Student: The target is a head decoration protein from Coriobacteriia: MAFNKTEKYGSSENVLESEVGLVVKTRQATQEIADSGTKVLKAGTLFKDDTYAKQSDTVSKHPNTEGWFEIVDGEFVKSADKDPVPGKDYYKQTKAAAPVGVVLEDYDMKDYGAYPVAVVVQGRVKASKVSAEAAKAKDTLAKQGLYLV

The starting design is a 67-residue minibinder: GIEIVTEIKEDENTYYIEVYYRRRGREGERGATVESEVPKSNPEALLPYIRIALRILRRIIRRLRRQ

Here is the predicted structure of the unmutated complex.
Amino acid sequence: MAFNKTEKYGSSENVLESEVGLVVKTRQATQEIADSGTKVLKAGTLFKDDTYAKQSDTVSKHPNTEGWFEIVDGEFVKSADKDPVPGKDYYKQTKAAAPVGVVLEDYDMKDYGAYPVAVVVQGRVKASKVSAEAAKAKDTLAKQGLYLV
Amino acid sequence: GIEIVTEIKEDENTYYIEVYYRRRGREGERGATVESEVPKSNPEALLPYIRIALRILRRIIRRLRRQ
């Protein structure tokens, strides 16, 4: 009775419709792309690179209330500053306008850090297995050779 | 059968890793491809990225054998 019978449950790995013409890229990702509650990045999620836009000094705002980022030891982290510090740079986390592709498999990101994630950039993926955001990007993805079918 | 090929190229700042399969005897053929870039500032990530690419490709190959 001690044998595990659930070892063959595959669900997220079925996003691929075909392996013909398949190109996958690895990308660095952090927890912010994952579900905020479960910390899981689900297969089929539309992947866009995080970018950081330097904030102008035109408005006196509370950086931690605005959710702004700062650089600490070469990494972007959320600022804890209540008031802007003169001479200090703050950044708004944004996503690149162009998507990279769709996430190939689930990633458990409960520990903070950089994760190498697999992103399908060309090929055929099942439309029923992608996120609503990825489905809305169907035409853009098709231009790069990634088809939702 | 199928063989897995790993190619590593580099420029001044980056390792470029390509892992793909091909049928044995088909030297110009490329099947599904996994591409990775590893900055030379973090060279200890090279082997982990190759292992990830191999894991992904082996999973893809298993799906091919079921067809």

How does it sit?

Tutor: Its third strand pairs with a target strand through backbone hydrogen bonds to Leu22, Val24 and Thr26. Its helix lies alongside, packing on the target's Pro116 and Ala118 and forming salt bridges with Glu105 and Glu19. All structures and outcomes here are computed predictions, not measurements.

Student: In the binder's third strand, Val34 packs on target Val24, while Glu35 pairs with the target backbone and touches Val23 and Lys25. On the helix, Arg63 bridges to target Glu19. Would V34P/E35R/R63F hurt binding?

Tutor: Yes, it's predicted to hurt badly, and no reliable pose emerges. Proline may distort the paired strand, though any of these mutations could contribute. The starting design remains our template.

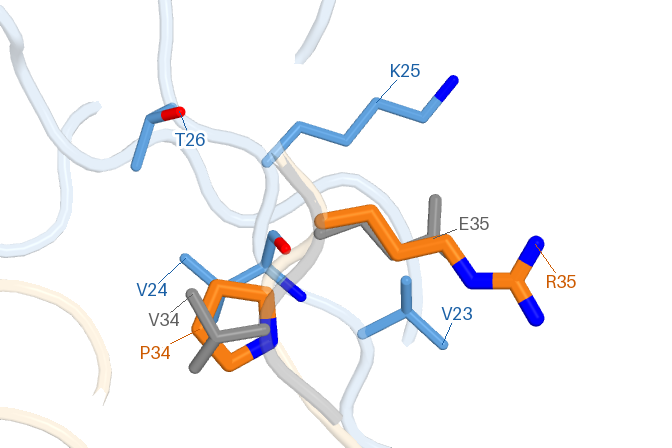
E35R and V34P overlaid on the starting pose near Val23 to Thr26, with old side chains gray, new ones orange and target residues blue. Here and below, any dashes link polar atoms that lie close in one sampled model; a bond that most other predictions lack is treated as absent in the text.

Student: Binder Thr33 makes backbone bonds with target Leu22 and Val24, while Glu37, further along that strand, has no steady contact. What's your best estimate for T33N/E37I?

Tutor: It greatly weakens binding, by this estimate. Asn33 keeps the backbone bonds and Ile37 finds no partner, but Glu35 loses target Val23. Asparagine suits strands less well than threonine, which might matter; the contacts explain little.

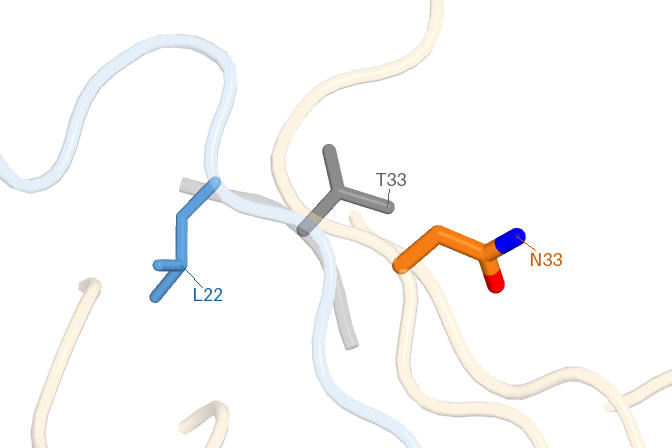
T33N beside target Leu22.

Student: Judge V34Y/E35D, at the strand residues facing target Val23 to Thr26. Does binding drop?

Tutor: Yes, the prediction drops steeply, with no dependable pose. Tyrosine may be too bulky against target Val24, and aspartate is a poor strand former, but their effects can't be separated.

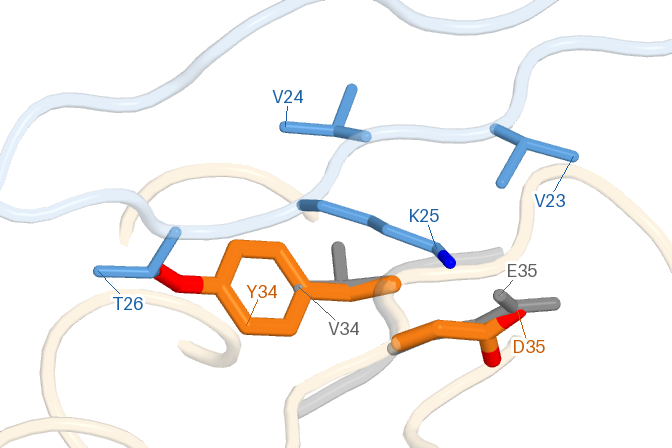
V34Y and E35D with target Val23 to Thr26.

Student: Strand residue Ala32 touches target Leu22. On the binder's helix, Arg59 bridges to target Glu105 and Ile60 touches Glu19. Would A32I/R59W/I60V leave binding unaffected?

Tutor: No, predicted binding falls sharply, and the pose shifts. Ile32 touches target Glu19 and Leu22, Trp59 lies on Leu104, and Val60 meets Leu16. The added packing apparently can't offset the lost salt bridge or possible crowding at 32.

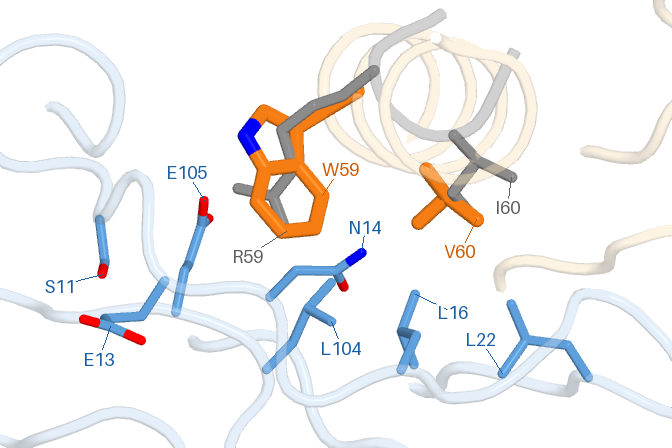
R59W and I60V near target Leu16, Leu22, Leu104 and Glu105.

Student: Is A32T/S36Q/R59H a gain-of-affinity combination? It replaces the residue on target Leu22, the strand serine that hydrogen-bonds to Thr26, and that same bridging arginine.

Tutor: No, it greatly reduces predicted affinity, and the binder's placement becomes uncertain. Histidine is shorter than arginine and mostly neutral, so it may serve target Glu105 poorly, although both strand mutations are suspects too.

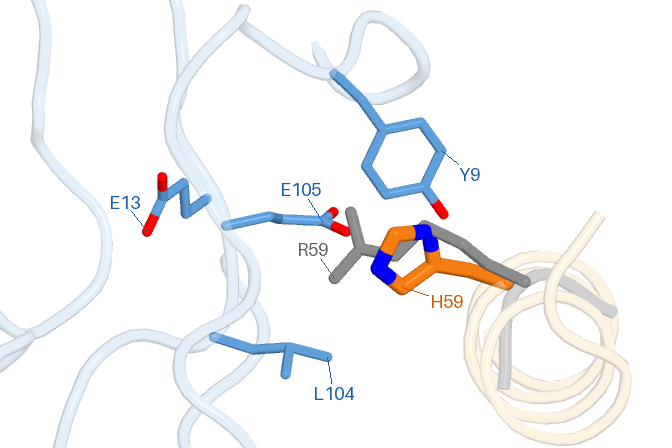
R59H near target Leu104 and Glu105.

Student: Would E35R/E37K hurt how the binder sticks? Glu35 rests on target Val23 and Lys25, and Glu37 has no lasting partner.

Tutor: Yes, it's predicted to hurt. Arg35 keeps the backbone pairing and target Val23 but leaves Lys25, while Lys37 stays unengaged. Putting positive charges near a target lysine is a plausible cause.

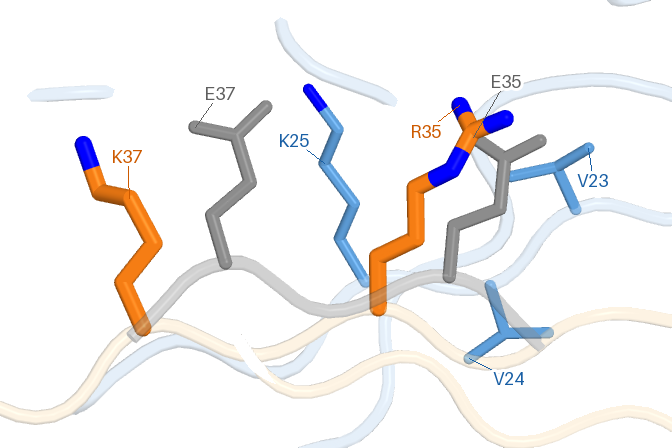
E35R and E37K with target Val23, Val24 and Lys25.

Student: Binder Ser36 bonds to target Thr26, helix residue Tyr49 packs on Thr26 and Pro116, and Ile60 touches Glu19. Does S36A/Y49I/I60L strengthen, weaken or preserve binding?

Tutor: Weakens, by this estimate. Ala36 touches target Thr26 without the hydrogen bond, Ile49 only grazes Met1 and Pro116, and Leu60 turns to Leu22. Losing both a hydroxyl and a broad ring around Thr26 probably loosens that end.

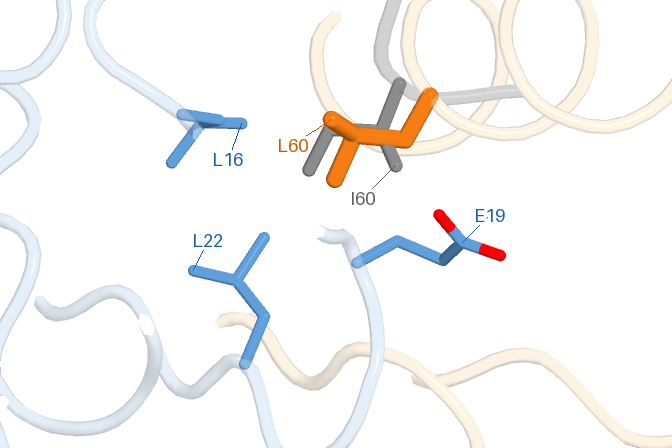
I60L among target Leu16, Glu19 and Leu22.

Student: Near the end of the binder's helix, Arg63 bridges to target Glu19 and Leu64 packs on it. With R63L/L64Y, does binding drop?

Tutor: No, predicted binding climbs. Leu63 merely brushes target Asn14, but Tyr64 hydrogen-bonds to Asn14 and the Leu16 backbone and packs on Leu16, Ser18 and Glu19. Either mutation could be responsible, but the salt bridge seems dispensable. This mutant becomes the template.

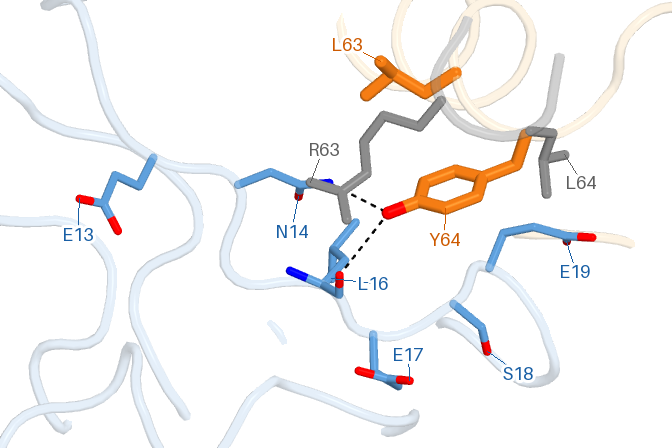
R63L and L64Y by the target loop from Glu13 to Glu19.

Student: Is it true that A32I alone, where the binder's alanine rests on target Leu22, would leave binding unaffected?

Tutor: No, it's expected to drop a long way. Ile32 reaches target Glu19 as well as Leu22, but neighboring Thr33 loses its backbone bond to Leu22. The branched side chain probably pries the strands apart, which may also help explain the earlier Ile32 mutant.

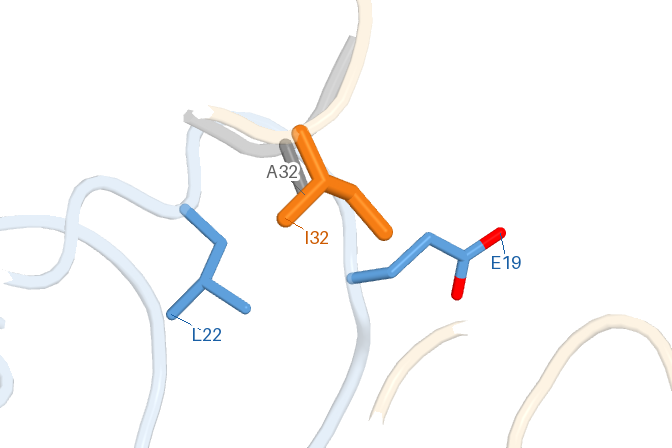
A32I with target Glu19 and Leu22.

Student: Tyr21, on the binder's second strand, skims target Glu19. Thr33 pairs with Leu22 and Val24, and Tyr64 bonds to Asn14 and Leu16. Does Y21F/T33V/Y64F gain affinity?

Tutor: Yes, predicted affinity improves, making this the template. Phe21 still skims target Glu19, and Val33, a good strand former, keeps the pairing. Phe64 gives up the hydrogen bonds but packs along Leu16 to Glu19. Elsewhere, binder Tyr49 bonds to target Gln28 and Leu63 settles on Asn14, while contacts with Phe3 disappear. Each mutation removes a hydroxyl, perhaps easing burial, but none can take sole credit.

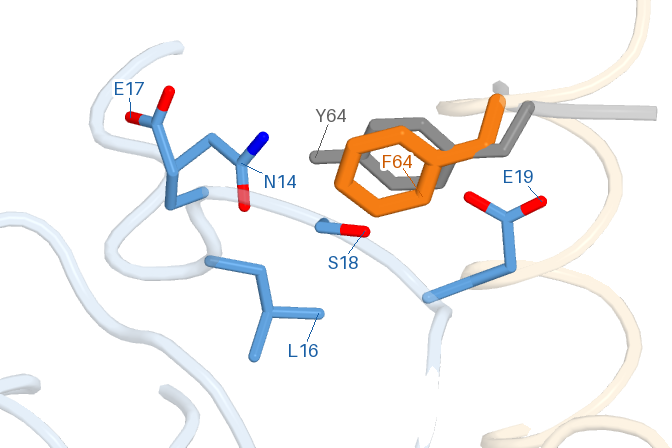
Y64F with target Asn14 and Leu16 to Glu19.

Student: Helix residue Ile52 packs on target Pro116, and Phe64 covers that loop. Would I52R/F64W hurt?

Tutor: Yes, it's predicted to hurt severely. Arg52 gains hydrogen bonds to target Tyr107 and the Pro116 backbone, yet Trp64 retains only Glu19. Tryptophan may be too large for the loop, or burying arginine may cost more than its bonds return.

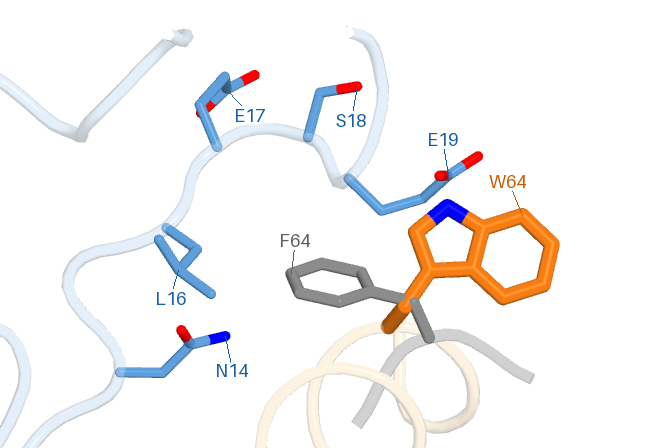
F64W with target Asn14 and Leu16 to Glu19.

Student: In this template, Val34 only lightly touches target Val24 and Thr26, and Leu63 packs on Asn14. What's your estimate for V34A/L63K?

Tutor: Much weaker binding, by this estimate. Ala34 still grazes target Val24 and Lys63 still meets Asn14, so the contacts hardly account for it. Valine may be stabilizing the binder's strand, or a charge at 63 may be costly.

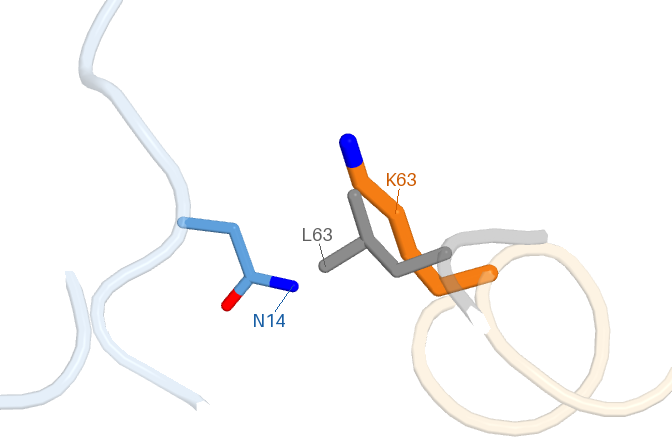
L63K beside target Asn14.

Student: Judge L63Q, changing only that leucine on target Asn14. Does binding drop?

Tutor: No, it holds about steady in the prediction. Gln63 hydrogen-bonds to target Asn14, and binder Arg59 adds packing on Leu104. A neutral polar contact seems a fair trade for leucine's packing. The template keeps Leu63.

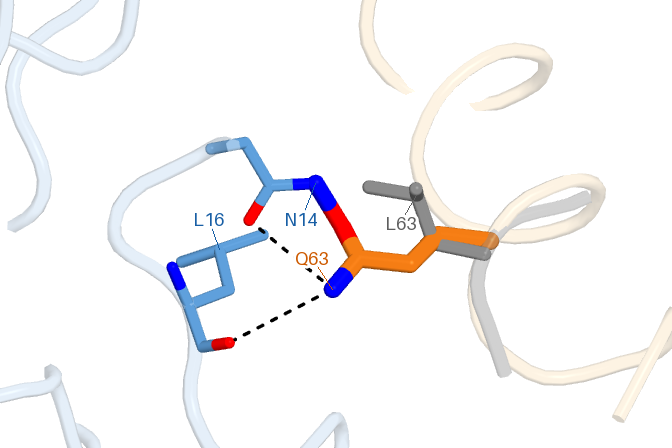
L63Q with target Asn14 and Leu16.

Student: Binder Tyr49 packs on target Thr26 and Pro116 and bonds to Gln28, while Ile60 now rests on Leu22. Would Y49F/I60T leave binding unaffected?

Tutor: No, predicted binding plunges and the binder shifts. Phe49 barely reaches target Thr26, Thr60 just brushes Glu19, and the bridge from Arg59 to target Glu105 breaks. The tyrosine hydroxyl and the hydrophobic bulk at 60 may both help seat the helix.

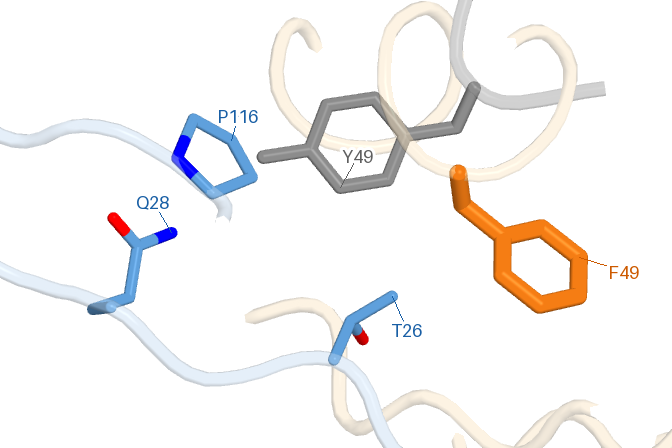
Y49F near target Thr26, Gln28 and Pro116.

Student: Does A32P/F64R gain affinity? Ala32 sits on target Leu22, and Phe64 along Leu16 to Glu19.

Tutor: No, it cuts predicted affinity heavily. Pro32 touches target Glu19 and Leu22, as isoleucine did. Arg64 bonds to the backbone of target Leu16 and Glu17 and keeps much of the packing. I suspect proline disturbs the strand, though arginine isn't cleared.

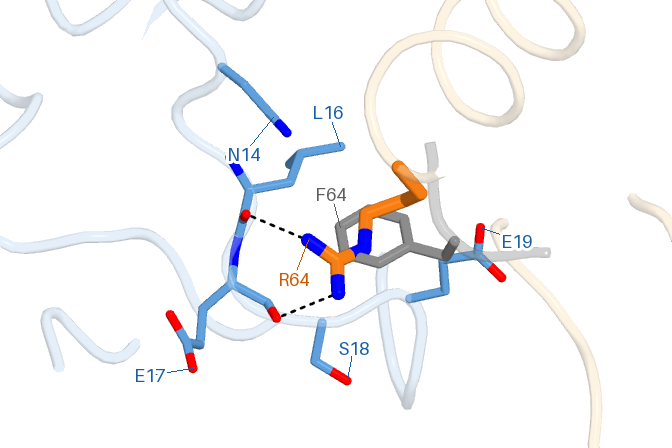
F64R with target Asn14 and Leu16 to Glu19.

Student: Would F64L, replacing the ring that lies along target Leu16 to Glu19, hurt binding?

Tutor: No, it should help, according to the prediction. Leu64 drops target Glu17 but keeps Leu16, Ser18 and Glu19. Binder Phe21 now packs on Glu19, Arg23 forms a salt bridge with it, and Ile60 moves from target Leu22 to Leu16. The smaller side chain probably lets its neighbors settle closer. This becomes the template.

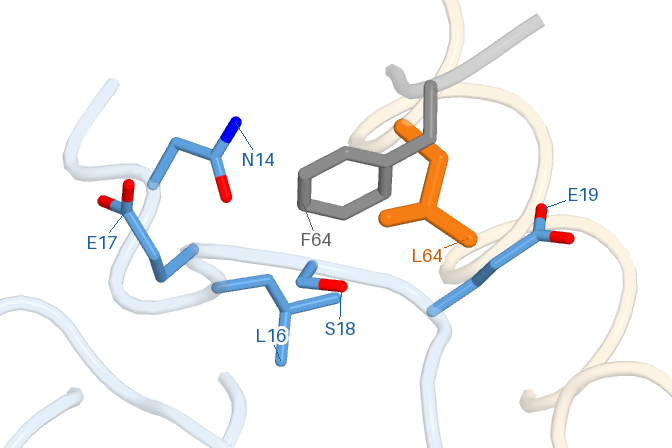
F64L with target Asn14 and Leu16 to Glu19.

Student: Which design is best overall?

Tutor: That last mutant: GIEIVTEIKEDENTYYIEVYFRRRGREGERGAVVESEVPKSNPEALLPYIRIALRILRRIIRLLRRQ

It carries Y21F/T33V/R63L, with position 64 back at its original leucine. Its predicted binding is far better than the starting design's, and its interface is modelled with confidence.

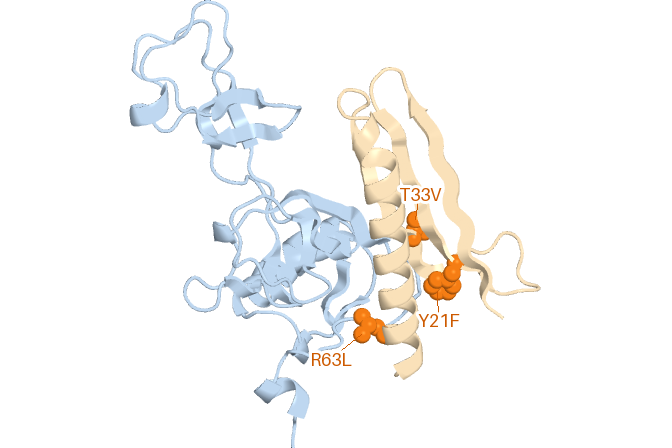
The final complex, with the target pale blue, the binder pale orange and side chains that differ from the start as orange spheres.

Student: So what does this target want from a binder?

Tutor: The predictions favor an intact strand pairing with target Leu22, Val24 and Thr26. That means a small alanine at binder position 32, strand-forming valines at 33 and 34, glutamate at 35 beside target Lys25, and serine at 36 for Thr26.

Along the helix, they favor Tyr49 reaching target Gln28, Ile52 and Ile56 on Pro116 and Ala118, and Arg55 and Arg59 facing Glu105. Ile60 covers target Leu16, Val24 and Leu104. Position 63 accepts leucine or glutamine against target Asn14, and leucine beats phenylalanine at 64, with binder Phe21 and Arg23 meeting target Glu19.

The clearest thing to avoid is bulk at 32. Strand prolines, positive charge near target Lys25, and replacing Tyr49 or Arg59 also look unfavorable, though only combined mutations support that. Extra hydrogen bonds alone don't guarantee better predicted binding.